# Nanobody substitutions against a Terriglobia antitoxin domain

A helical phenylalanine, flanked by aliphatic side chains, marked this site on the Xre/MbcA/ParS-like toxin-binding domain-containing antitoxin protein from Terriglobia. Every structure and binding effect described here came from computation, not experiment.

Target sequence: MATTPSNREFETIPPGRFITLSVRAGEVFANHQKALGWLQTPNPSLSGRTPLEATATEEGFQEADEVLTRIEFGVLG

Starting nanobody: QVQLQESGGGLVQAGGSLRLSCAASGSITSIDVLGWYRQAPGKQRELVAHSFIYGITNYADSVKGRFTISRDNAKNTVYLQMNSLKPEDTAVYYCNARKYTSPYNEDEYWGQGTQVTVSS

Modelled complex:
């Protein structure tokens, strides 16, 4: 078990996924308050988890990262 | 390069308060995660609190509501305010800093530790 299921999104795992997602969000939104808001807001594309909560697992991190990618390319397109 | 030095530990009565300080040499603004960990005799080192970018913080359940992590970039210092201390908080407290250049590549720095002893 990489994480404790009920308590903490990162207590038992290194914070690498958490930080990486946060830095990328800052880059994608180009605004720290928008990035923070997104990181802490429950998201339907993540089954109601916040992006930060999703980083507790590798799968959740990849899902959250894909959401950022869609936002990034949608802005470009 | 970051070097960390803790201070502020000591002996305190249960219910009391202490503020730990962690002075950094080098650039604290390049650090992605600052944390406090603790290790009681015969136990493994455990997370107490993290301070992340954008003001995001996280706490171990055992200290939530009692401890507060904070930064003062002007003083190159991170703090842990510990209130309502209990004997089970007795441990050596370590400051930790991490910098990430990718999701899988970190630089990690530890302080030497400061003893906190809470008597009943």
């Amino acid at each position: 078990m990489a994480t404790t299921p009920s308590n903490r999104e990162f207590e038992t795992i290194p914070p690498g996924r958490f930080i990486t997602l946060s830095v990328r969000a800052g880059e994608v939104f180009a605004n720290h308050q928008k990035a923070l808001g997104w990181l802490q807001t429950p998201n339907p594309s993540l089954s109601g988890r916040t992006p930060l909560e999703a980083t507790a697992t590798e799968e959740g991190f990849q899902e959250a990262d894909e959401v950022l990618t869609r936002i990034e390319f949608g802005v470009l397109g | 390069q970051v070097q960390l030095q803790e201070s502020g530990g000591g002996l305190v009565q249960a219910g009391g308060s202490l503020r730990l300080s962690c002075a950094a040499s080098g650039s604290i603004t390049s650090i992605d995660v600052l944390g406090w960990y603790r290790q009681a005799p015969g136990k493994q080192r455990e997370l107490v609190a993290h301070s992340f970018i954008y003001g995001i913080t996280n706490y171990a359940d055992s200290v939530k509501g009692r401890f507060t992590i904070s930064r003062d970039n002007a003083k190159n210092t991170v703090y842990l305010q510990m209130n309502s201390l209990k004997p089970e908080d007795t441990a050596v407290y370590y400051c930790n800093a991490r910098k990430y250049t990718s999701p899988y590549n970190e630089d990690e720095y530890w302080g030497q530790g400061t003893q906190v002893t809470v008597s009943s």

Numbering runs sequentially along each chain, without an antibody scheme. Each round altered the nanobody template, meaning the best design so far, and was compared with it.

## Round 1: Val33Pro, Ile56Arg, Tyr59Phe

The predicted effect was negative, and the pose became uncertain. CDR1's Val33 had touched target Ile19; in CDR2, Ile56 had met target Phe18 and Leu36, while Tyr59 had no steady partner. Charged arginine may have suited that nonpolar patch poorly, or proline may have strained CDR1.

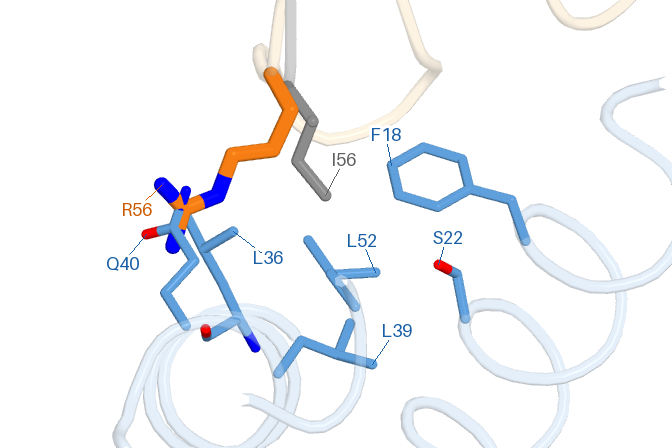
Ile56Arg is overlaid on the earlier pose near target Phe18 and Leu36, with the old side chain gray, the new one orange and target residues blue. Only one of the repeated predictions is pictured each time, with dashes for its possible hydrogen bonds; the text follows the consensus of the predictions, so the two can differ.

## Round 2: Ile31Arg, Ile56Val

Predicted affinity rose, and this variant became the template. CDR1 position 31, previously unengaged, reached target Val23, plausibly through arginine's long aliphatic stem. The smaller Val56 kept target Phe18 but released Leu36. The pose also shifted, parting binder Asp32 from target Ile19, so neither substitution earned sole credit.

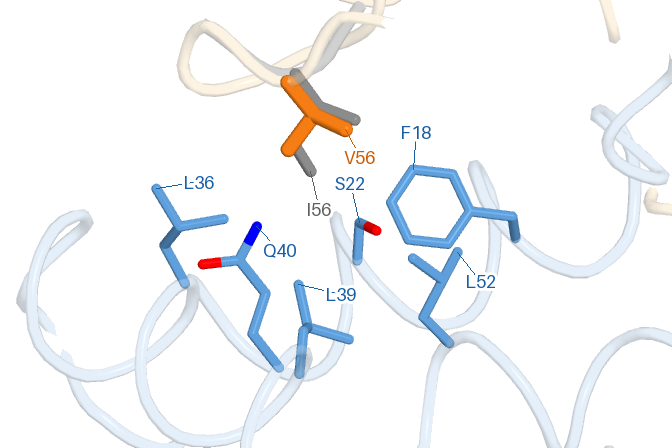
Ile56Val is shown near target Phe18 and Leu36.

## Round 3: Thr57Asn, Tyr100Trp, Glu108Gln

This variant scored below the template and could not be placed reliably. CDR3's Tyr100 had rested on target Pro15 and Gly16, whereas Thr57 in CDR2 and Glu108 in CDR3 had no steady partners. The contacts did not identify a cause.

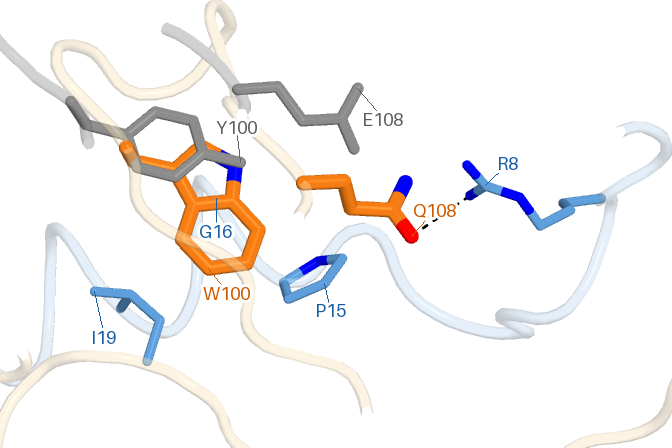
Tyr100Trp and Glu108Gln appear with target Pro15, Gly16 and Ile19.

## Round 4: Tyr54Met, Asn58Val

Predicted affinity fell steeply, with no dependable pose. In CDR2, Asn58 had touched target Ile13, while Tyr54 had hydrogen-bonded to the target's Ser22 backbone and nestled against Gly26, His32, Leu36 and Leu39. Methionine lacks both ring and hydroxyl, a plausible source of the loss.

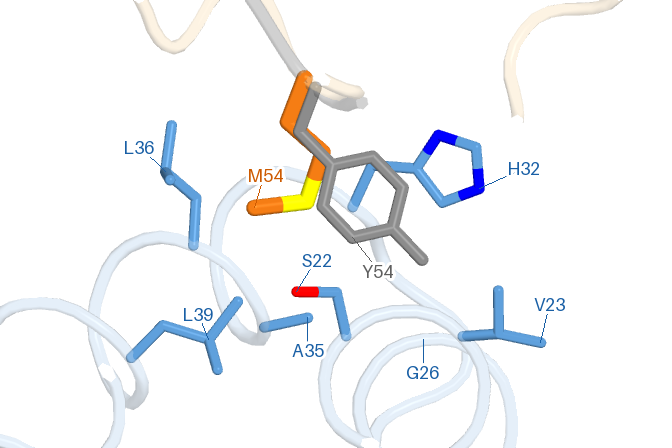
Tyr54Met is overlaid on the earlier pose near target Ser22, His32 and Leu39.

## Round 5: Thr57Asn, Asn58Ser, Tyr100Trp

The result was a poorer predicted binder of uncertain orientation. The template's contacts from Asn58 to target Ile13, and from Tyr100 to target Pro15 and Gly16, could not be followed. Thr57Asn and Tyr100Trp had now lost together twice, without being separated.

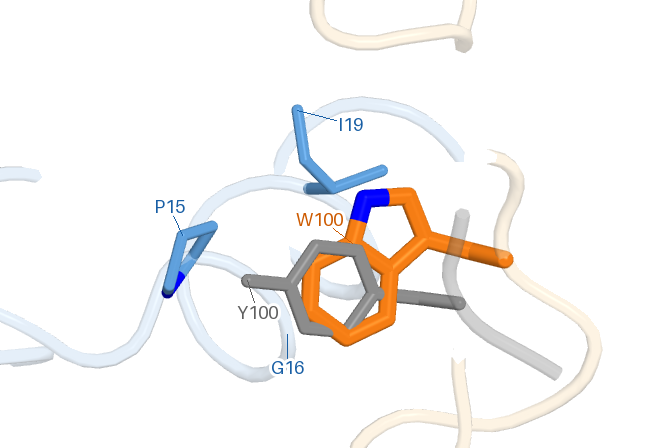
Tyr100Trp is drawn beside target Pro15, Gly16 and Ile19.

## Round 6: Phe52Tyr, Val56His

The pair was inferior by the score. In a shifted pose, CDR2 position 52 kept target Phe18 but lost Pro15. His56 left target Phe18 for Leu36 and hydrogen-bonded to Gln40. That bond apparently did not compensate for disturbing the nonpolar packing.

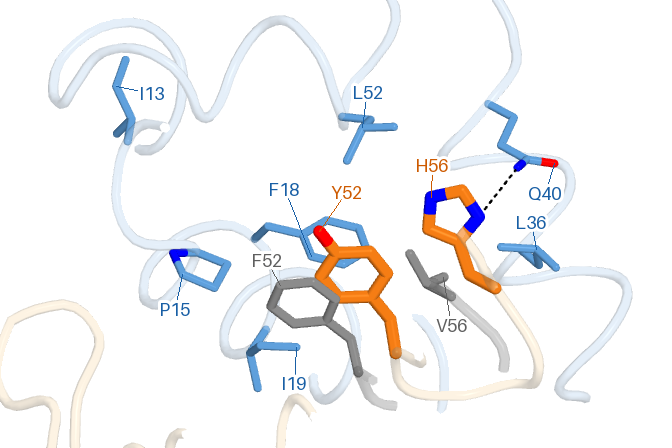
Val56His and Phe52Tyr appear near target Phe18, Leu36 and Gln40.

## Round 7: Phe52Leu, Tyr54Leu, Asn58Arg

This combination scored far below the template and yielded no trustworthy pose. Phe52 had covered target Pro15 and Phe18, Tyr54 had bonded to Ser22, and Asn58 had touched Ile13. Leucine's hydrophobicity may not have replaced flat aromatic surfaces, though the bulky arginine was another suspect.

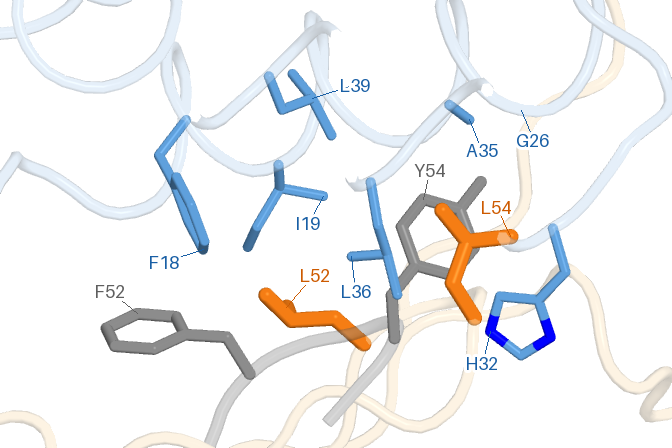
Tyr54Leu and Phe52Leu are shown with target Phe18, Ile19 and Leu36.

## Round 8: Phe52Leu, Tyr54Asn

The predicted effect was strongly negative, leaving the pose unresolved. Both rings were removed again, this time with binder Asn58 intact. Asparagine can donate hydrogen bonds, but was probably too short and polar to replace Tyr54 against target Leu36 and Leu39.

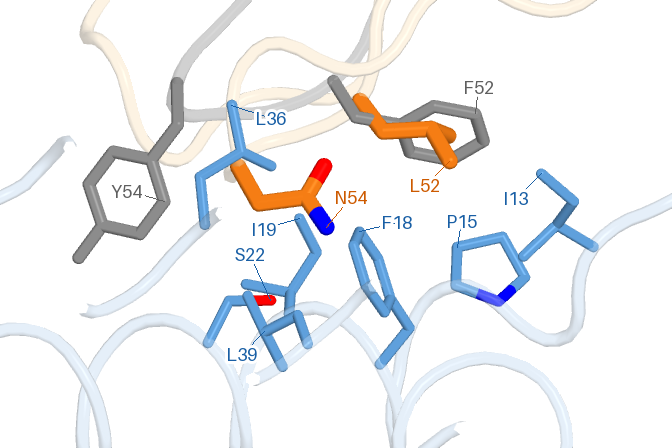
Tyr54Asn and Phe52Leu are overlaid on the earlier pose near target Phe18 and Ser22.

## Round 9: Ile53Asp, Tyr100Val

Predicted affinity dropped sharply, and no reliable pose emerged. CDR2's Ile53 had met target Ile19, an unwelcoming neighbor for a carboxylate. Valine also offered less surface than Tyr100 for covering target Pro15 and Gly16. Either could have mattered.

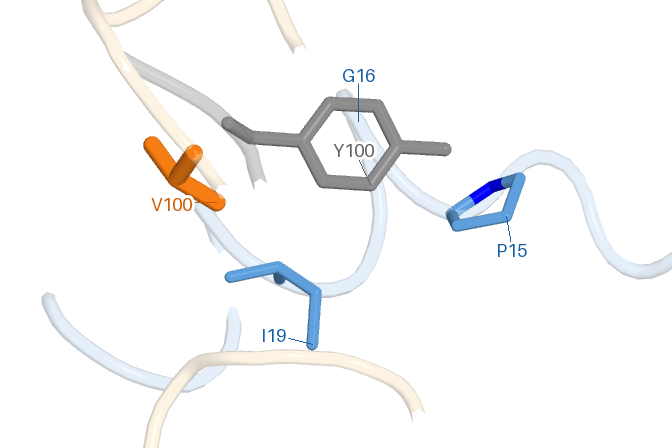
Tyr100Val is overlaid on the earlier pose beside target Pro15 and Gly16.

## Round 10: Arg31Lys, Phe52Tyr, Tyr104Asn

These substitutions gave a poorer predicted binder. Lys31 retained target Val23, but Tyr52 again kept Phe18 and lost Pro15. CDR3's Tyr104 had packed against and hydrogen-bonded to target Glu58; the shorter asparagine only grazed Glu58 and Arg17. The pose shifted, and binder Pro103 left target Arg17, suggesting a loosened CDR3.

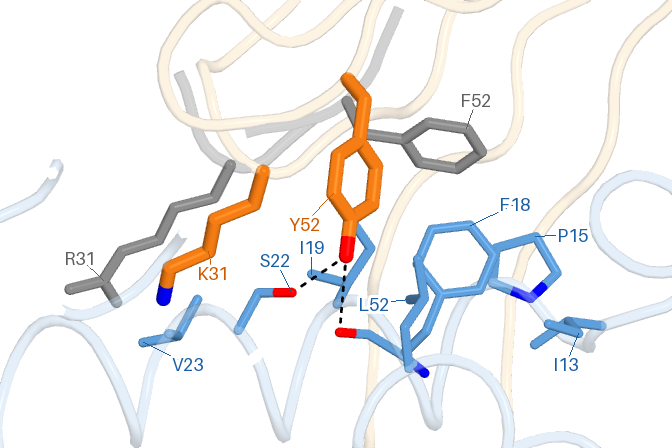
Phe52Tyr and Arg31Lys appear with target Pro15, Phe18 and Val23.

## Round 11: Arg98Gln, Tyr100Trp

Predicted affinity rose markedly, and both substitutions entered the template. CDR3 position 98 merely brushed target Pro15 before and after. Trp100 kept target Pro15 and Gly16 and added Ile19; its broad ring plausibly suited the surface that glycine leaves open. Since Tyr100Trp had lost in rounds 3 and 5, its companions evidently mattered: Thr57Asn may have hurt there, or Arg98Gln helped here.

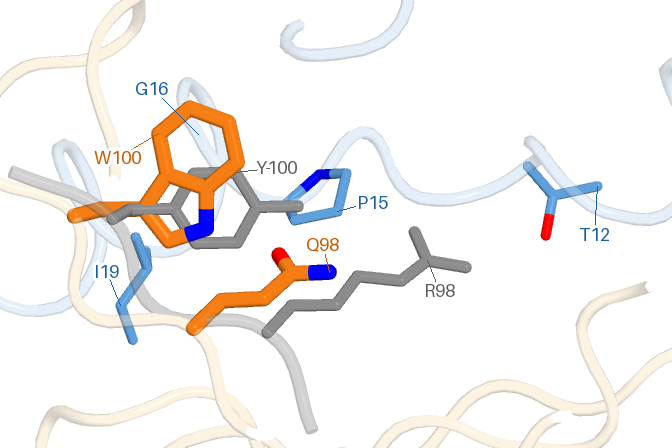
Tyr100Trp and Arg98Gln are drawn with target Pro15, Gly16 and Ile19.

## Round 12: Asn58Ser, Asp107Thr, Glu108Gln

This variant was superior by the score and became the template. Ser58 kept target Ile13 but gave up the hydrogen bond that Asn58 had by then formed with Thr12. CDR3 positions 107 and 108 shed negative charges, with no steady contacts before or after. The contacts left the gain unexplained.

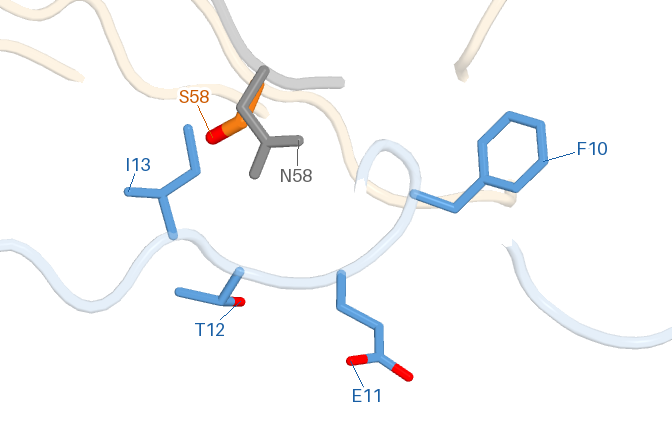
Asn58Ser is shown beside target Thr12 and Ile13.

## Round 13: Val56Ile, Trp100Tyr

Restoring these starting residues had a negative predicted effect. Ile56 added target Leu36 and Leu52 to Phe18. Tyr100 touched target Ile19 as well as Pro15 and Gly16, the template tryptophan's remaining partners. Binder Tyr54 also gained a hydrogen bond to the target's Gly26 backbone. The wider contacts did not explain the decline.

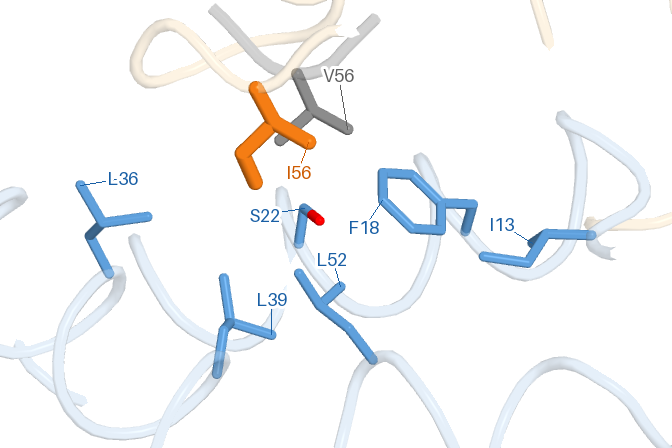
Val56Ile appears with target Phe18, Leu36 and Leu52.

## Round 14: Val56Asn, Ser58Gly

The pair was far inferior by the score, with no credible pose. Val56 had lain against target Phe18, and Ser58 against Ile13. Asparagine may have been too polar there, while glycine removed a side chain and could have made CDR2 too flexible.

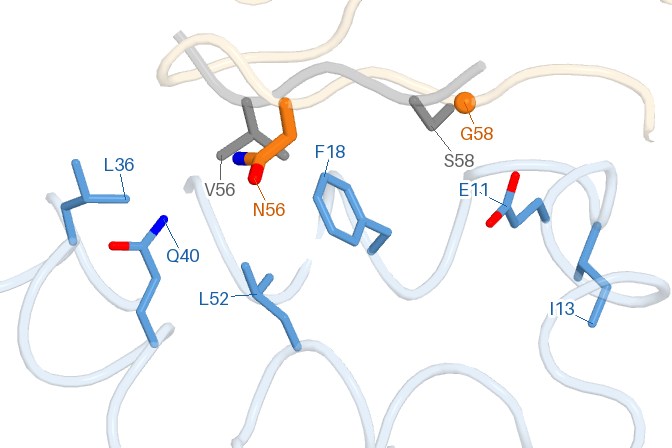
Val56Asn and Ser58Gly are drawn near target Phe18 and Ile13.

## Round 15: Arg31Asp, Phe52His, Tyr54Asp

A much poorer predicted binder resulted, its placement uncertain. Arg31 had touched target Val23, Phe52 had spanned Ile13, Pro15, Phe18 and Ile19, and Tyr54 had sat among His32, Ala35, Leu36 and Leu39 while bonding to Ser22. Short carboxylates and a polar imidazole probably matched these largely nonpolar surfaces badly.

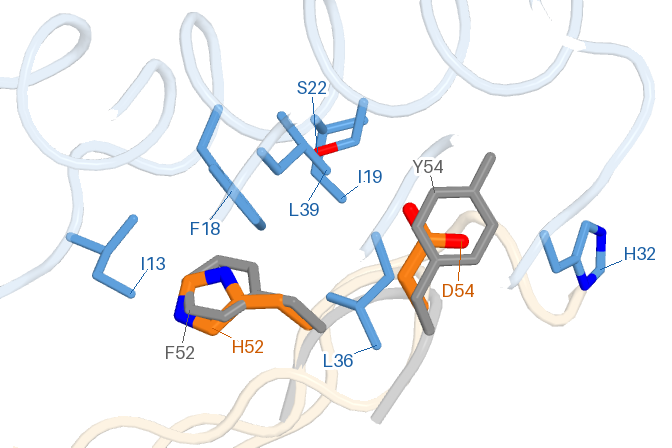
Tyr54Asp and Phe52His are overlaid on the earlier pose near target Phe18, Ser22 and Leu36.

## Round 16: Tyr54Met, Pro103Asn, Tyr104Gly

The variant scored well below the template and lacked a reliable pose. It removed the groups through which Tyr54 and Tyr104 had bonded to target Ser22 and Glu58. It also replaced CDR3's rigid Pro103, which had rested on target Arg17, Thr20 and Phe61, so both loops probably suffered.

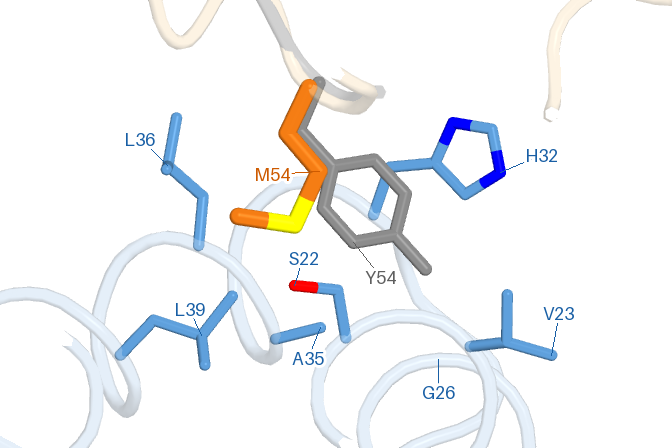
Tyr54Met is overlaid on the earlier pose among target Ser22, Ala35 and Leu36.

## Round 17: Val56Ile, Trp100Phe

Predicted affinity fell. Ile56 again extended beyond target Phe18 to Leu36 and Leu52, and Phe100 added Ile19 to Pro15 and Gly16. Binder Leu47 and His50 reached target Phe10 and Pro15, respectively, and Tyr54 bonded to the Gly26 backbone, but binder Phe52 and Ser58 both lost target Ile13. As in round 13, the larger residue at 56 and smaller ring at 100 could not be judged separately.

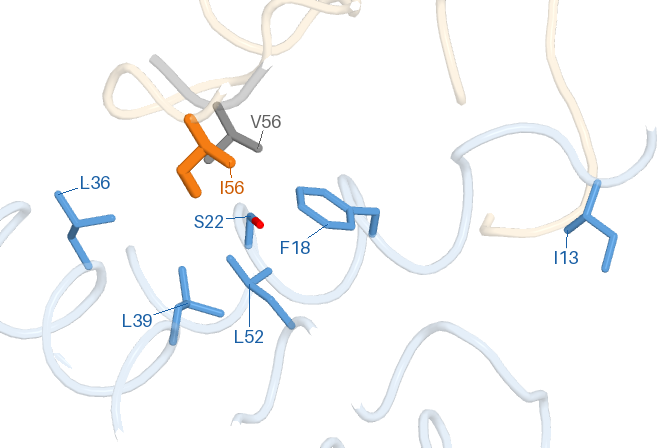
Val56Ile is shown among target Phe18, Leu36 and Leu52.

## The resulting design

The round 12 template was best overall, scoring far above the start with a confidently predicted interface. It carried Ile31Arg, Ile56Val, Asn58Ser, Arg98Gln, Tyr100Trp, Asp107Thr and Glu108Gln.

Final nanobody: QVQLQESGGGLVQAGGSLRLSCAASGSITSRDVLGWYRQAPGKQRELVAHSFIYGVTSYADSVKGRFTISRDNAKNTVYLQMNSLKPEDTAVYYCNAQKWTSPYNETQYWGQGTQVTVSS

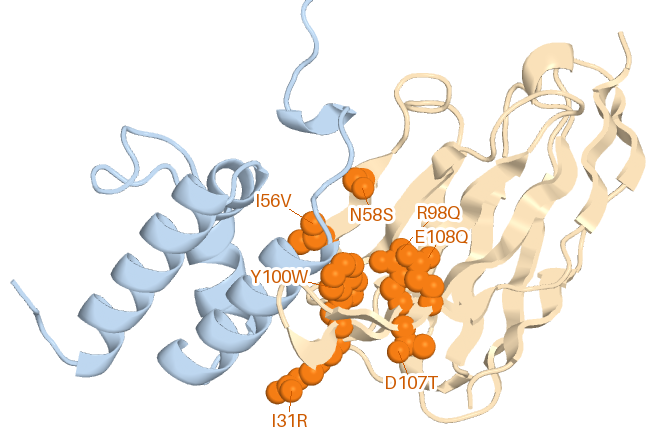
The whole final complex shows the target in pale blue, the binder in pale orange and side chains differing from the start as orange spheres.

## What the target wants

No substitution was tested alone, so these preferences are inferences. The predictions favored an aromatic CDR2, with Phe52 over target Ile13, Pro15, Phe18 and Ile19, and Tyr54 bonding to the Ser22 backbone beside Leu36 and Leu39. Every variant replacing Tyr54 scored far lower. Around these rings, they favored compact Val56 on target Phe18, nonpolar Val33 and Ile53 on Ile19, small Ser58 on Ile13, and long Arg31 on Val23.

In CDR3, the preferred combination had broad Trp100, accompanied by Gln98, over target Pro15 and Gly16, rigid Pro103 against Arg17, Thr20 and Phe61, and Tyr104's hydroxyl reaching Glu58. The predictions argued against removing the rings, adding a hydroxyl at binder position 52, putting polar or charged residues at 53 or 56, and treating extra contacts as evidence of a better design.